# An antibody Fv against a Flavobacteriaceae BRCT domain

The binder covers a surface formed by two helices, the loop leading into one of them, and both ends of the target chain. Lysines and glutamates lie there among hydrophobic side chains. The target is a BRCT domain-containing protein from a Flavobacteriaceae bacterium, and the sequence may represent just one of its domains.

Target: MNTKESLQGKAIVISGVFEKYSRKELKAIIGEGGGKASSSISKNTSFILAGDKMGPNKKLKAEELNIEMIGEEEFIKKYI

Starting Fv: VH: QVQLQESGPGLVAPSQSLSITCTVSGFTHRIYDDNWVRQPPGKGLEWLGMIILVVFTRYNSALKSRLSISKDNSKSQVFLKMNSLHTDDTARYYCARFYYYDMSYWGQGTTLTVSS VL: DIVLTQSPASLSASVGETVTITCRASGNIGRYLAWYQQKQGKSPQLLVYYASKLADGVPSRFSGSGSGTQYSLKINSLQPDDFGSYYCQHSNKKSTTFGGGTKLEIK

Computed backbone of the complex, before any changes:
Amino acid sequence: MNTKESLQGKAIVISGVFEKYSRKELKAIIGEGGGKASSSISKNTSFILAGDKMGPNKKLKAEELNIEMIGEEEFIKKYI
Amino acid sequence: QVQLQESGPGLVAPSQSLSITCTVSGFTHRIYDDNWVRQPPGKGLEWLGMIILVVFTRYNSALKSRLSISKDNSKSQVFLKMNSLHTDDTARYYCARFYYYDMSYWGQGTTLTVSS
Amino acid sequence: DIVLTQSPASLSASVGETVTITCRASGNIGRYLAWYQQKQGKSPQLLVYYASKLADGVPSRFSGSGSGTQYSLKINSLQPDDFGSYYCQHSNKKSTTFGGGTKLEIK
């Protein structure tokens, strides 16, 4: 059995284009798991769910605030 | 232990509608996708559609106009409805729950025969 | 819509042999390709996901490979329990489909 992390209480920014799920589906999945999908990156952001074509401004802000970015495959494996 | 059990009418006349219920027990995770798949006798698997959580559905495009998938989480049930049945819809119908990357739980399937 | 074409449609082999089954996609599906095994009279069981990752409990003599439009399932040292049908399957936000299947029979 894989060890899964909890989405409960996590603040997650969704950015970019995804393959397995749509952005709306990912937002709903995060909500069902007890997390919150946010529109902007802040010091309270737990991590960024990053897809293809993520904008350079969000990428720069994530680096400035030392916020982890994970891809869709890793997100599904770790949290779903 | 996780069990999925399909329950359906067995025999239906052409032009009528099919309703199949999948009842799930022993499953405790909150995030998963429920799928419907059919297999005509001696033939391969054909994906029909899925429901993600309680909100998002996806359907096989060739069958979309005849299909409806819904669920009732309070009863741990997933529903397949298919209208305007043809004899070509004769098949074993499976429900399957996908959970994590590396797990799928399948029912034993229920046979539908469409015959006059 | 994506079409998955499996080859061969059927295959005879002896215990101990190594076999390879292929799946070709009509368009780029990246790594979102799975392999299922279906034994006679049973429900399908997941073998491989994400093109090359083994599902829990699957023996290491199974391996998947490929990306883009070309994928393979390799079974080393066939065991009696490996005979049955094999299906590739693709699923993403745009499409979900099964390949036509490959029947693996004992020679």
């Amino acid at each position: 059995m894989n060890t899964k992390e909890s989405l409960q209480g996590k603040a997650i920014v969704i950015s970019g284009v995804f393959e397995k799920y749509s952005r709306k589906e990912l937002k709903a999945i995060i909500g069902e798991g007890g997390g919150k999908a946010s529109s902007s990156i802040s010091k309270n952001t737990s991590f960024i769910l990053a897809g293809d074509k993520m904008g350079p401004n969000k990428k720069l802000k994530a680096e400035e605030l030392n916020i982890e970015m994970i891809g869709e495959e890793e997100f599904i494996k770790k949290y779903i | 232990q996780v069990q999925l059990q399909e329950s359906g009418p067995g025999l239906v006349a052409p032009s009528q509608s099919l309703s199949i219920t999948c009842t799930v027990s022993g499953f405790t995770h909150r995030i998963y996708d429920d799928n419907w798949v059919r297999q005509p006798p001696g033939k391969g698997l054909e994906w029909l559609g899925m429901i993600i959580l309680v909100v998002f559905t996806r359907y096989n495009s060739a069958l979309k106009s005849r299909l409806s998938i819904s669920k009732d989480n309070s009863k741990s049930q997933v529903f397949l409805k298919m209208n305007s049945l043809h004899t070509d819809d004769t098949a074993r119908y499976y429900c399957a729950r996908f959970y994590y990357y590396d797990m799928s739980y399948w029912g034993q399937g229920t046979t539908l025969t469409v015959s006059s | 819509d994506i079409v998955l074409t499996q080859s061969p449609a059927s295959l005879s082999a002896s215990v101990g042999e190594t076999v390879t089954i292929t799946c070709r996609a009509s368009g780029n599906i990246g790594r979102y390709l799975a392999w299922y095994q279906q034994k006679q009279g049973k429900s399908p069981q997941l073998l491989v996901y994400y093109a090359s990752k083994l599902a829990d409990g699957v023996p290491s003599r199974f391996s998947g490979s490929g990306s883009g439009t070309q994928y393979s399932l390799k079974i080393n040292s066939l065991q009696p329990d490996d005979f049955g049908s094999y299906y590739c399957q693709h699923s993403n936000k745009k499409s979900t489909t099964f390949g036509g299947g490959t029947k693996l029979e004992i020679k």

Binder residues carry H: or L: for the heavy or light chain, and target residues have no prefix. Numbering is sequential along each chain. Every structure and every effect on binding described here is a computational prediction, not a measurement.

Initially, CDR-H1 and CDR-H2 lie against the helix bearing Lys24 to Glu32, and CDR-L3 follows the preceding loop, Phe18 to Tyr21. CDR-H3 reaches the target's termini and the helix bearing Glu73, which CDR-L2 also meets. Each trial is compared with the parent, the best design up to that point.

## The heavy-chain loops and the two helices

Trial 1 makes H:Tyr101Glu, replacing a ring that rests on Glu73, Ile76 and Lys77. The calculation has no real preference between variant and parent, and the parent stays. The glutamate finds no lasting partner, which suggests that the tyrosine's packing contributes little in this design.

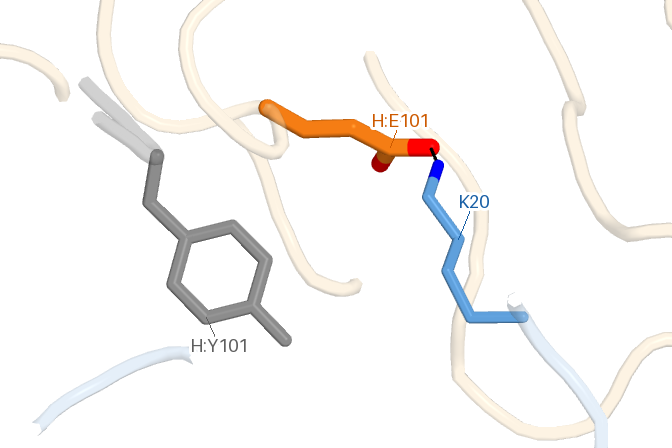
H:Tyr101Glu near Lys20, with the old binder overlaid on the new pose, the old side chain in gray, the new one in orange and target residues in blue. In every panel, a dashed line is a polar contact in that particular model; the discussion ignores those that don't recur across predictions.

Trial 2 tests H:Arg58Trp. The arginine forms a salt bridge with Glu25 and a hydrogen bond to the Lys20 backbone. The variant is far less likely to bind, by the model, and is discarded. No reliable pose emerges. Tryptophan lacks the charge and flexible reach that probably let arginine tie helix and loop together.

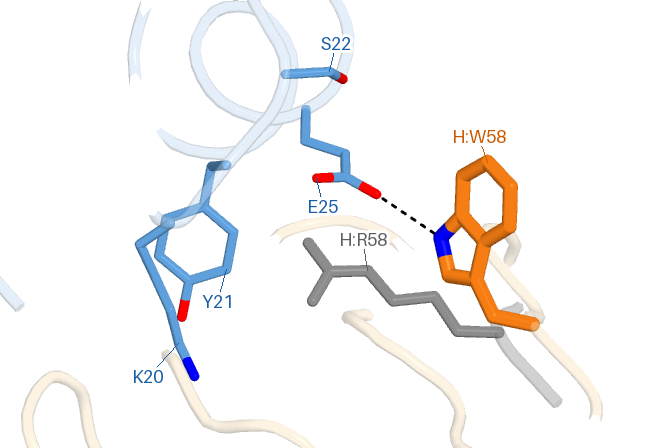
H:Arg58Trp with Lys20, Tyr21, Ser22 and Glu25.

Trial 3 combines H:Arg30Lys, H:Ile31Tyr and L:Ser91Thr. The arginine grazes Glu32, the isoleucine sits against Ile29, Glu32 and Ile80, and the serine makes a backbone hydrogen bond with Lys20. Predicted binding is essentially unchanged, and the set is not kept. The tyrosine preserves the packing and bonds to the Gly33 backbone, the lysine skims Glu32 and Gly33, and the threonine only brushes Lys20. Gains and losses may cancel.

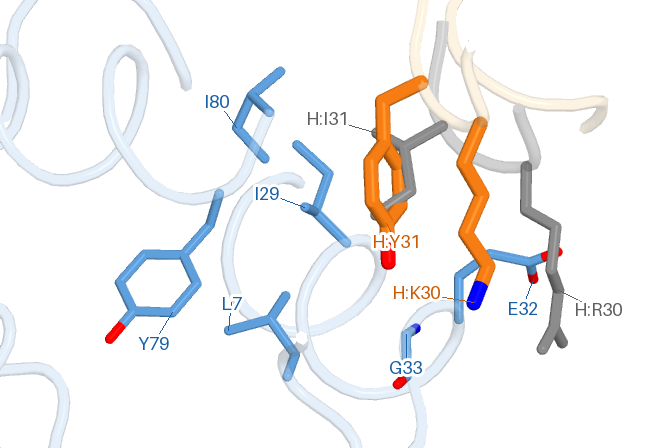
H:Ile31Tyr and H:Arg30Lys with Ile29, Glu32, Gly33 and Ile80.

In trial 4, H:Phe56Tyr adds a hydroxyl to a ring lying across Lys24, Glu25 and Ala28. By the model, the variant is about as likely to bind as the parent, which remains. Tyrosine covers Lys24 and Glu25 but not Ala28, while packing against Glu32 passes from H:Ile31 to H:Arg30. A ring of similar size seems an adequate substitute.

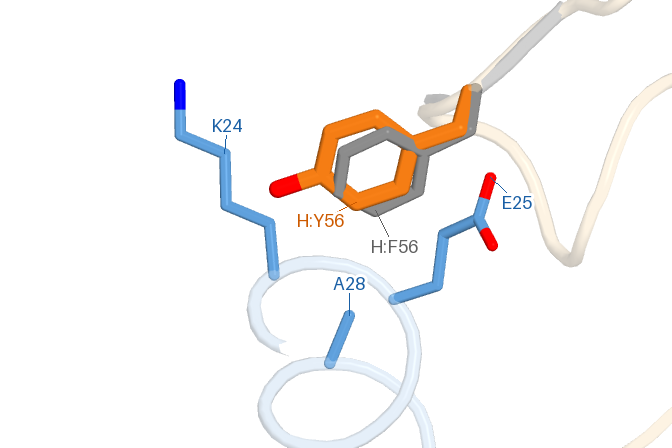
H:Phe56Tyr with Lys24, Glu25 and Ala28.

Trial 5 joins H:His29Phe, H:Arg58Trp and L:Tyr32Asp. The histidine has no stable contact, the arginine holds Glu25 and the Lys20 backbone, and the tyrosine leans on Glu19 and Lys20. The calculation strongly disfavors the combination, and it is dropped. The model cannot place this binder with confidence. H:Arg58Trp did comparable damage alone, so little can be learned about its companions.

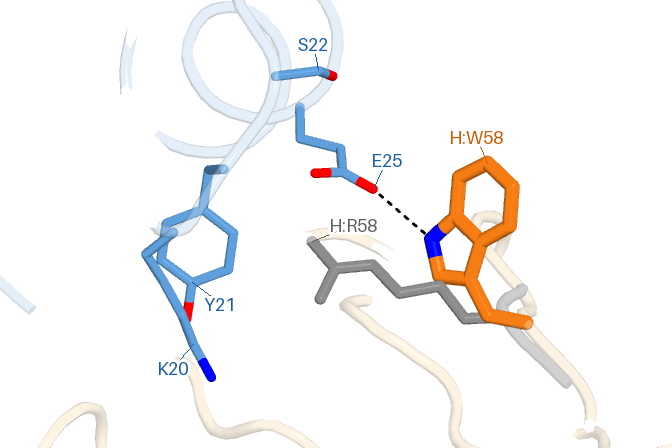
H:Arg58Trp with Lys20, Tyr21, Ser22 and Glu25.

Trial 6, H:Phe56Trp, enlarges the ring that covers Lys24, Glu25 and Ala28. This design is less likely to bind, by the model, and is set aside. Its pose is uncertain, leaving no contacts to interpret, though the indole may be too bulky to lie well against the helix.

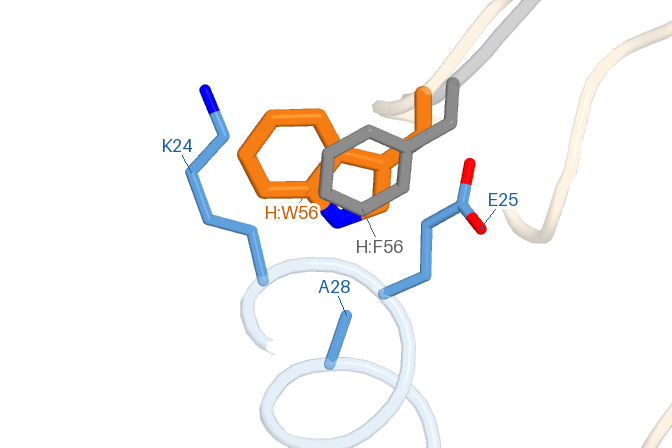
H:Phe56Trp with Lys24, Glu25 and Ala28.

Trial 7 uses H:Arg58Phe to replace the partner of Glu25 and the Lys20 backbone. It is heavily disfavored by the calculation, and the arginine stays. Again there is no dependable pose. Since a smaller ring fares as poorly as tryptophan, the missing charge and hydrogen bonding are a likelier cause than size alone.

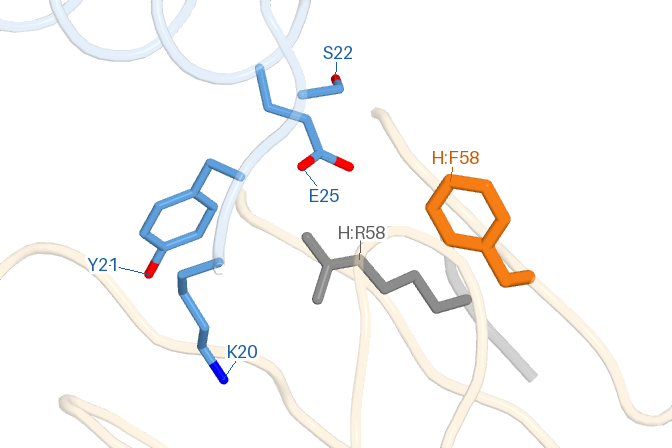
H:Arg58Phe with Lys20, Tyr21, Ser22 and Glu25.

## CDR-H3 and the target's termini

Trial 8, H:Tyr100Gly, removes a side chain that lies against Lys4 and Ile80. The variant is more likely to bind, by the model, and becomes the parent. Glycine makes only glancing contact with Ile76 and Ile80, so new packing does not explain the gain. Removing the ring may relieve crowding or let the loop take a more suitable shape.

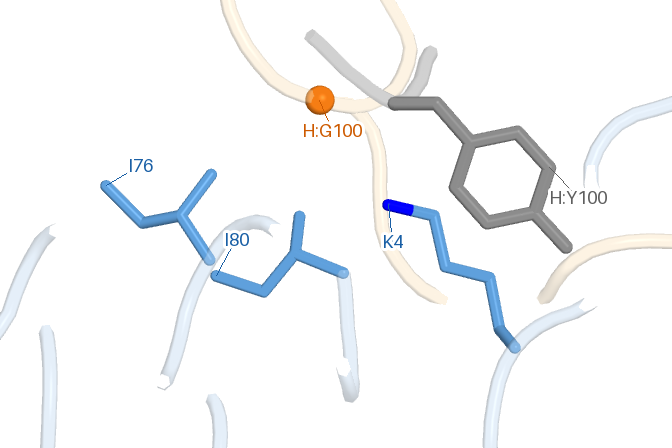
H:Tyr100Gly with Lys4, Ile76 and Ile80.

Trial 9 reverses a charge with H:Asp102Arg. The aspartate bonded to Asn2 in the starting design but has no persistent contact in this parent. The calculation disfavors the mutation, which is not retained. Arginine packs against Asn2, while the salt bridge from L:Lys53 to Glu73 disappears. A positive charge may be unwelcome near Lys4 and the target's amino terminus.

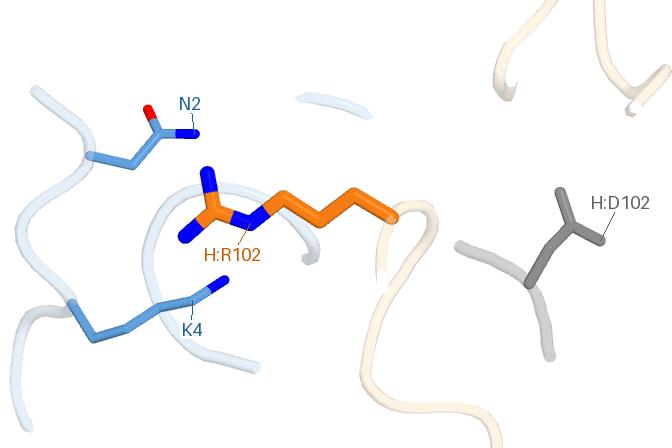
H:Asp102Arg with Asn2 and Lys4, the old binder overlaid on the new pose.

## The Phe18–Tyr21 loop and the adjoining helix

Trial 10 introduces H:Phe56Lys in place of the ring over Lys24, Glu25 and Ala28. Binding is less likely, by the model, so phenylalanine remains. Lysine lies along Lys24 and Glu25 without forming a salt bridge. The H:Asp33 hydrogen bond to Tyr21 and the L:Lys53 bridge to Glu73 are lost. A flexible cation beside Lys24 probably seats the binder less well than a hydrophobic group.

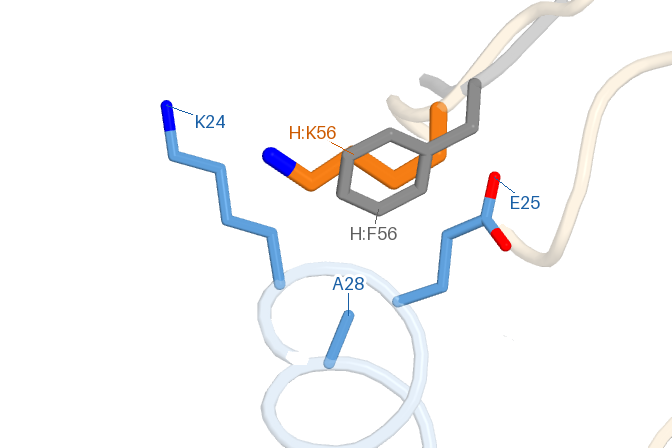
H:Phe56Lys with Lys24, Glu25 and Ala28.

Trial 11 examines L:Lys93Trp. The lysine packs against Phe18, Glu19 and Tyr21 and bonds to the Phe18 backbone, while its own backbone pairs with those of Glu19 and Lys20. The calculation disfavors the variant by a wide margin, and it is abandoned. Tryptophan keeps the hydrogen bonds, but its packing leaves Phe18 and extends to Lys20 and Ser22. These modest shifts hardly explain so large a drop; the slender shape or the charge of lysine may matter.

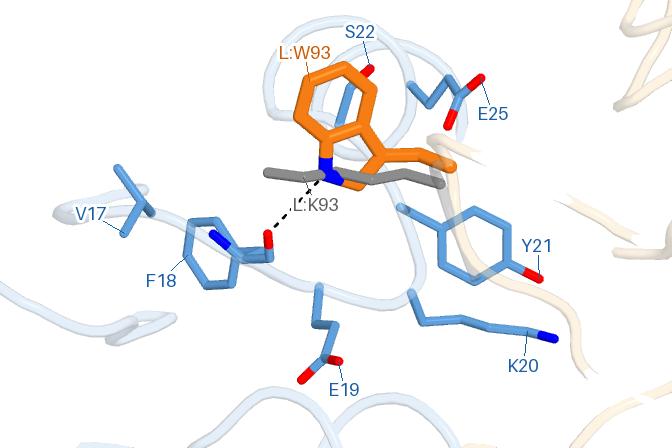
L:Lys93Trp with the target stretch from Val17 to Ser22, and Glu25.

Trial 12 brings together H:Asp33Thr, H:Phe56Leu and H:Tyr101Glu. The aspartate bonds to and packs against Tyr21, the phenylalanine spans Lys24, Glu25 and Ala28, and the tyrosine touches Glu73 and Ile76. The calculation puts the variant roughly level with the parent, which is kept. Threonine scarcely reaches Tyr21, and leucine rests only on Glu25. The glutamate packs and forms a backbone hydrogen bond with Lys20, though it sits near the like-charged Glu73. H:His29 also gains contact with Lys4 and a bond to the Tyr79 backbone, so new interactions may offset those lost.

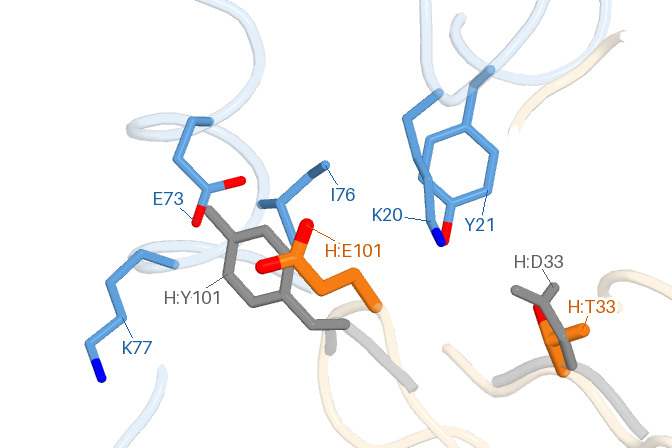
H:Tyr101Glu and H:Asp33Thr with Lys20, Tyr21, Glu73 and Ile76.

With H:Phe56Pro, trial 13 again replaces the ring on Lys24, Glu25 and Ala28. The model finds this design much less likely to bind, and it goes no further. Proline does not hold on to the target. L:Lys93 gains Ser22, but H:Leu53 leaves Ala28, H:Asp33 loses its bond to Tyr21, and L:Lys53 its bridge to Glu73. Proline's constrained backbone may distort CDR-H2, compounding the loss of packing.

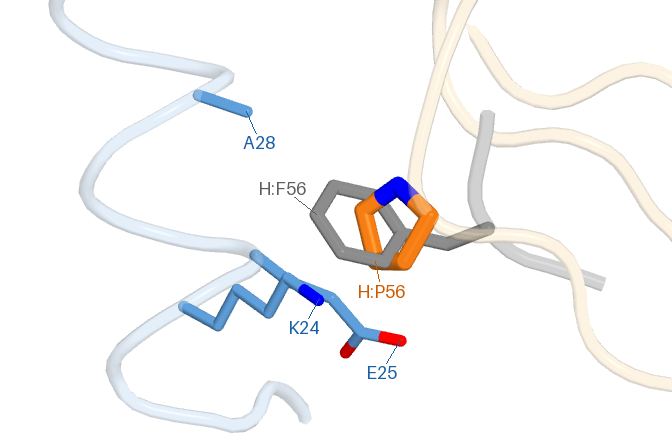
H:Phe56Pro with Lys24, Glu25 and Ala28.

Trial 14 repeats H:Phe56Trp over Lys24, Glu25 and Ala28, now in the parent carrying H:Gly100. It is strongly disfavored by the calculation and is not adopted. Tryptophan touches Lys24 and Glu25 but misses Ala28. Tyrosine did the same without penalty, so the indole's bulk is a more plausible cause than the missing contact.

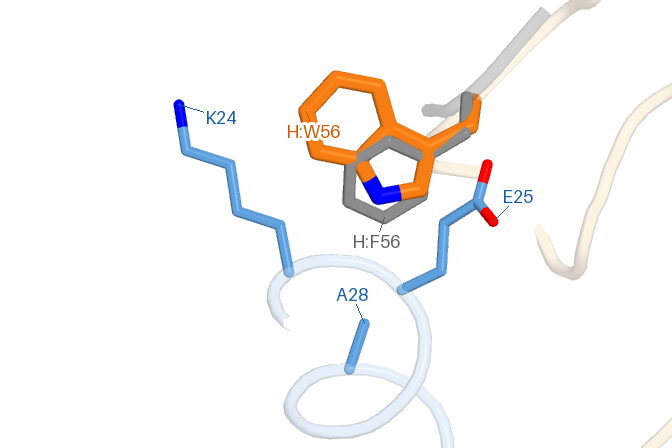
H:Phe56Trp with Lys24, Glu25 and Ala28.

## From Ile80 across to Glu73

Trial 15 makes H:Tyr99Val, at a residue that packs against Ile80. The calculation favors it, and it joins H:Tyr100Gly in the parent. Valine keeps the Ile80 contact, and a compact hydrophobic group may fit that side chain more easily. The L:Lys53 bridge to Glu73 is lost here too, so it appears dispensable.

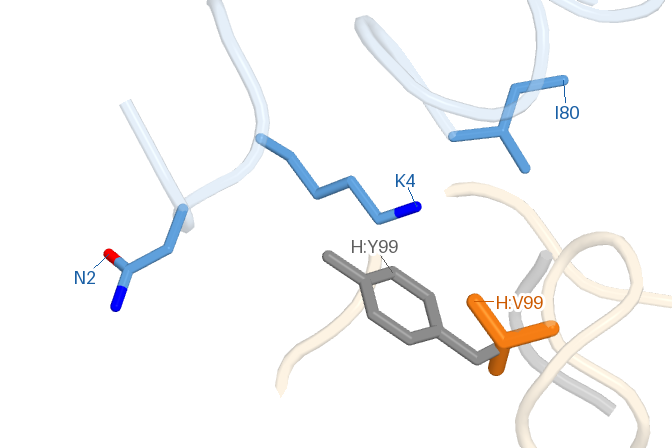
H:Tyr99Val with Asn2, Lys4 and Ile80.

Trial 16 combines H:Arg58Glu, H:Tyr101Trp and L:Lys93Arg. The arginine engages Glu25 and the Lys20 backbone, the tyrosine now lies on Lys20 and Ile76, and the lysine runs along Phe18 to Tyr21. This variant is far less likely to bind, by the model, and the parent stands. H:Glu58 has no stable partner, H:Trp101 adds Glu19, and L:Arg93 loses the Lys20 backbone pairing and packs only against Tyr21 and Ser22. H:Asp33 also releases Tyr21, and L:Asn92 loses its bond to Glu19. Placing an acid opposite Glu25 is a likely culprit, given the other trials at H:58, but its effect is not isolated.

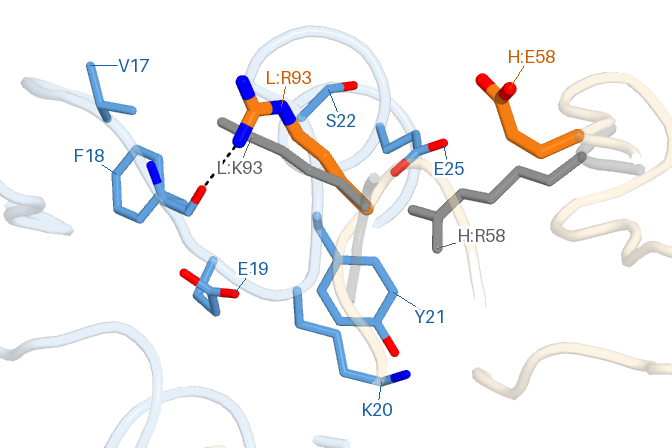
L:Lys93Arg and H:Arg58Glu with the target stretch from Val17 to Ser22, and Glu25.

Trial 17 comprises H:His29Arg, L:Arg31His and L:Tyr50Phe. The histidine has no consistent contact, the arginine forms a salt bridge with Glu73, and the tyrosine both bonds to and packs against Glu73. The set is favored by the calculation and carried forward. H:Arg29 bonds to the Ile80 backbone and packs against Lys4 despite their like charges. L:His31 hydrogen-bonds to Glu73, L:Phe50 still packs there, and H:Tyr101 regains it, while L:Lys93 stops packing against Glu19. The added hold on the target's termini or the rearrangement around Glu73 could account for the gain.

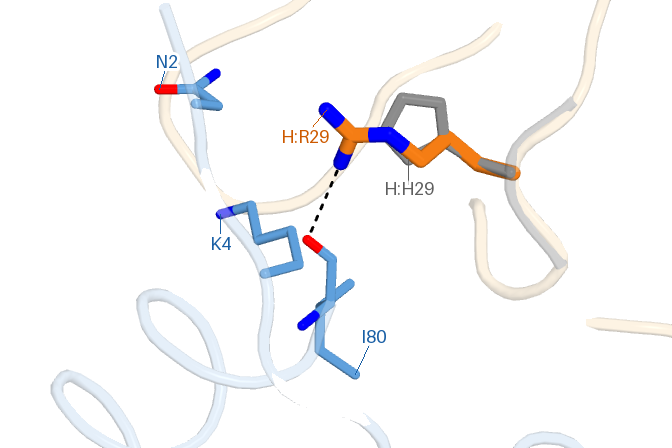
H:His29Arg with Asn2, Lys4 and Ile80.

Trial 18 applies H:Val99Met, L:His31Asp and L:Phe50Asn. The valine touches Ile80, the histidine bonds to Glu73, and the phenylalanine lies against Glu73. By the model, the result is less likely to bind, and the parent is retained. Methionine and aspartate make no lasting contact, and L:Tyr32 loses its bond and packing with Glu73. L:Asn50 bonds to Glu73, the L:Lys53 bridge returns, and L:Lys93 regains Glu19, evidently without compensating. Lost packing and an acid near Glu73 may both contribute.

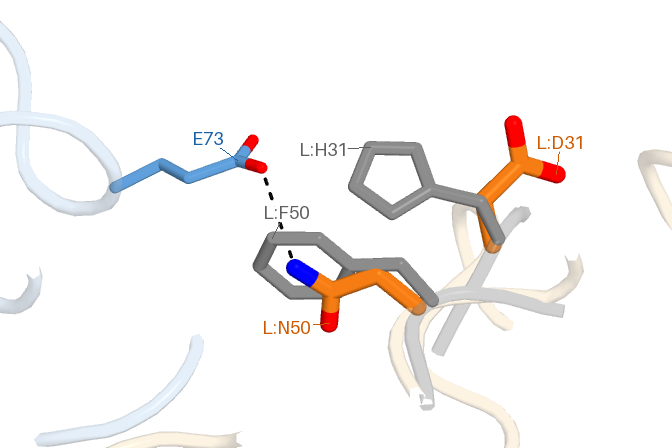
L:Phe50Asn and L:His31Asp with Glu73.

## The interface as a whole

The best design comes from trial 17 and carries H:His29Arg, H:Tyr99Val, H:Tyr100Gly, L:Arg31His and L:Tyr50Phe. By the model, it is far more likely to bind than the starting Fv, and its interface is predicted with confidence.

Final Fv: VH: QVQLQESGPGLVAPSQSLSITCTVSGFTRRIYDDNWVRQPPGKGLEWLGMIILVVFTRYNSALKSRLSISKDNSKSQVFLKMNSLHTDDTARYYCARFVGYDMSYWGQGTTLTVSS VL: DIVLTQSPASLSASVGETVTITCRASGNIGHYLAWYQQKQGKSPQLLVYFASKLADGVPSRFSGSGSGTQYSLKINSLQPDDFGSYYCQHSNKKSTTFGGGTKLEIK

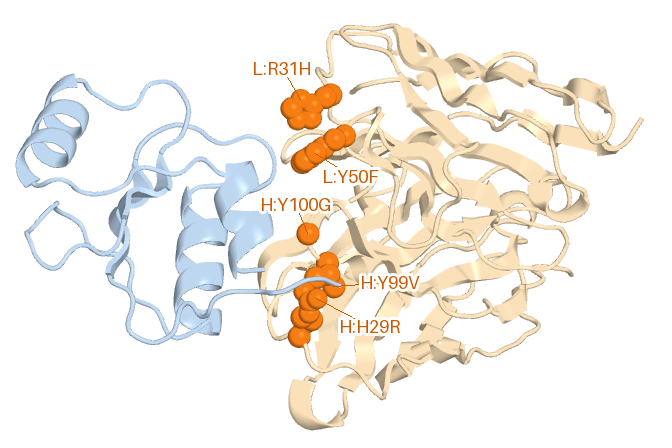
The final complex, with the target in pale blue, the binder in pale orange and side chains that differ from the start as orange spheres.

The predictions favor a binder anchored where the Phe18–Tyr21 loop meets its helix. Arginine at H:58 reaches both Glu25 and the Lys20 backbone, and lysine at L:93 lies along the loop. Beside them, H:Asp33 engages Lys20 and Tyr21. The helix face takes medium-sized hydrophobic groups at H:31, H:52, H:53 and H:56, with tyrosine an even exchange for phenylalanine at H:56.

Near Ile80, the calculation prefers small CDR-H3 residues, valine at H:99 and glycine at H:100, while H:101 is more permissive. Arginine at H:29, and a Glu73 surrounded by hydrogen-bond donors and rings at L:31, L:32 and L:50, are favored as a group.

The predictions argue against aromatic residues at H:58, tryptophan at L:93, arginine at H:102, and tryptophan, lysine or proline at H:56. Acids facing Glu25 or Glu73, at H:58 or L:31, also appear best avoided, although both were tested only in combination.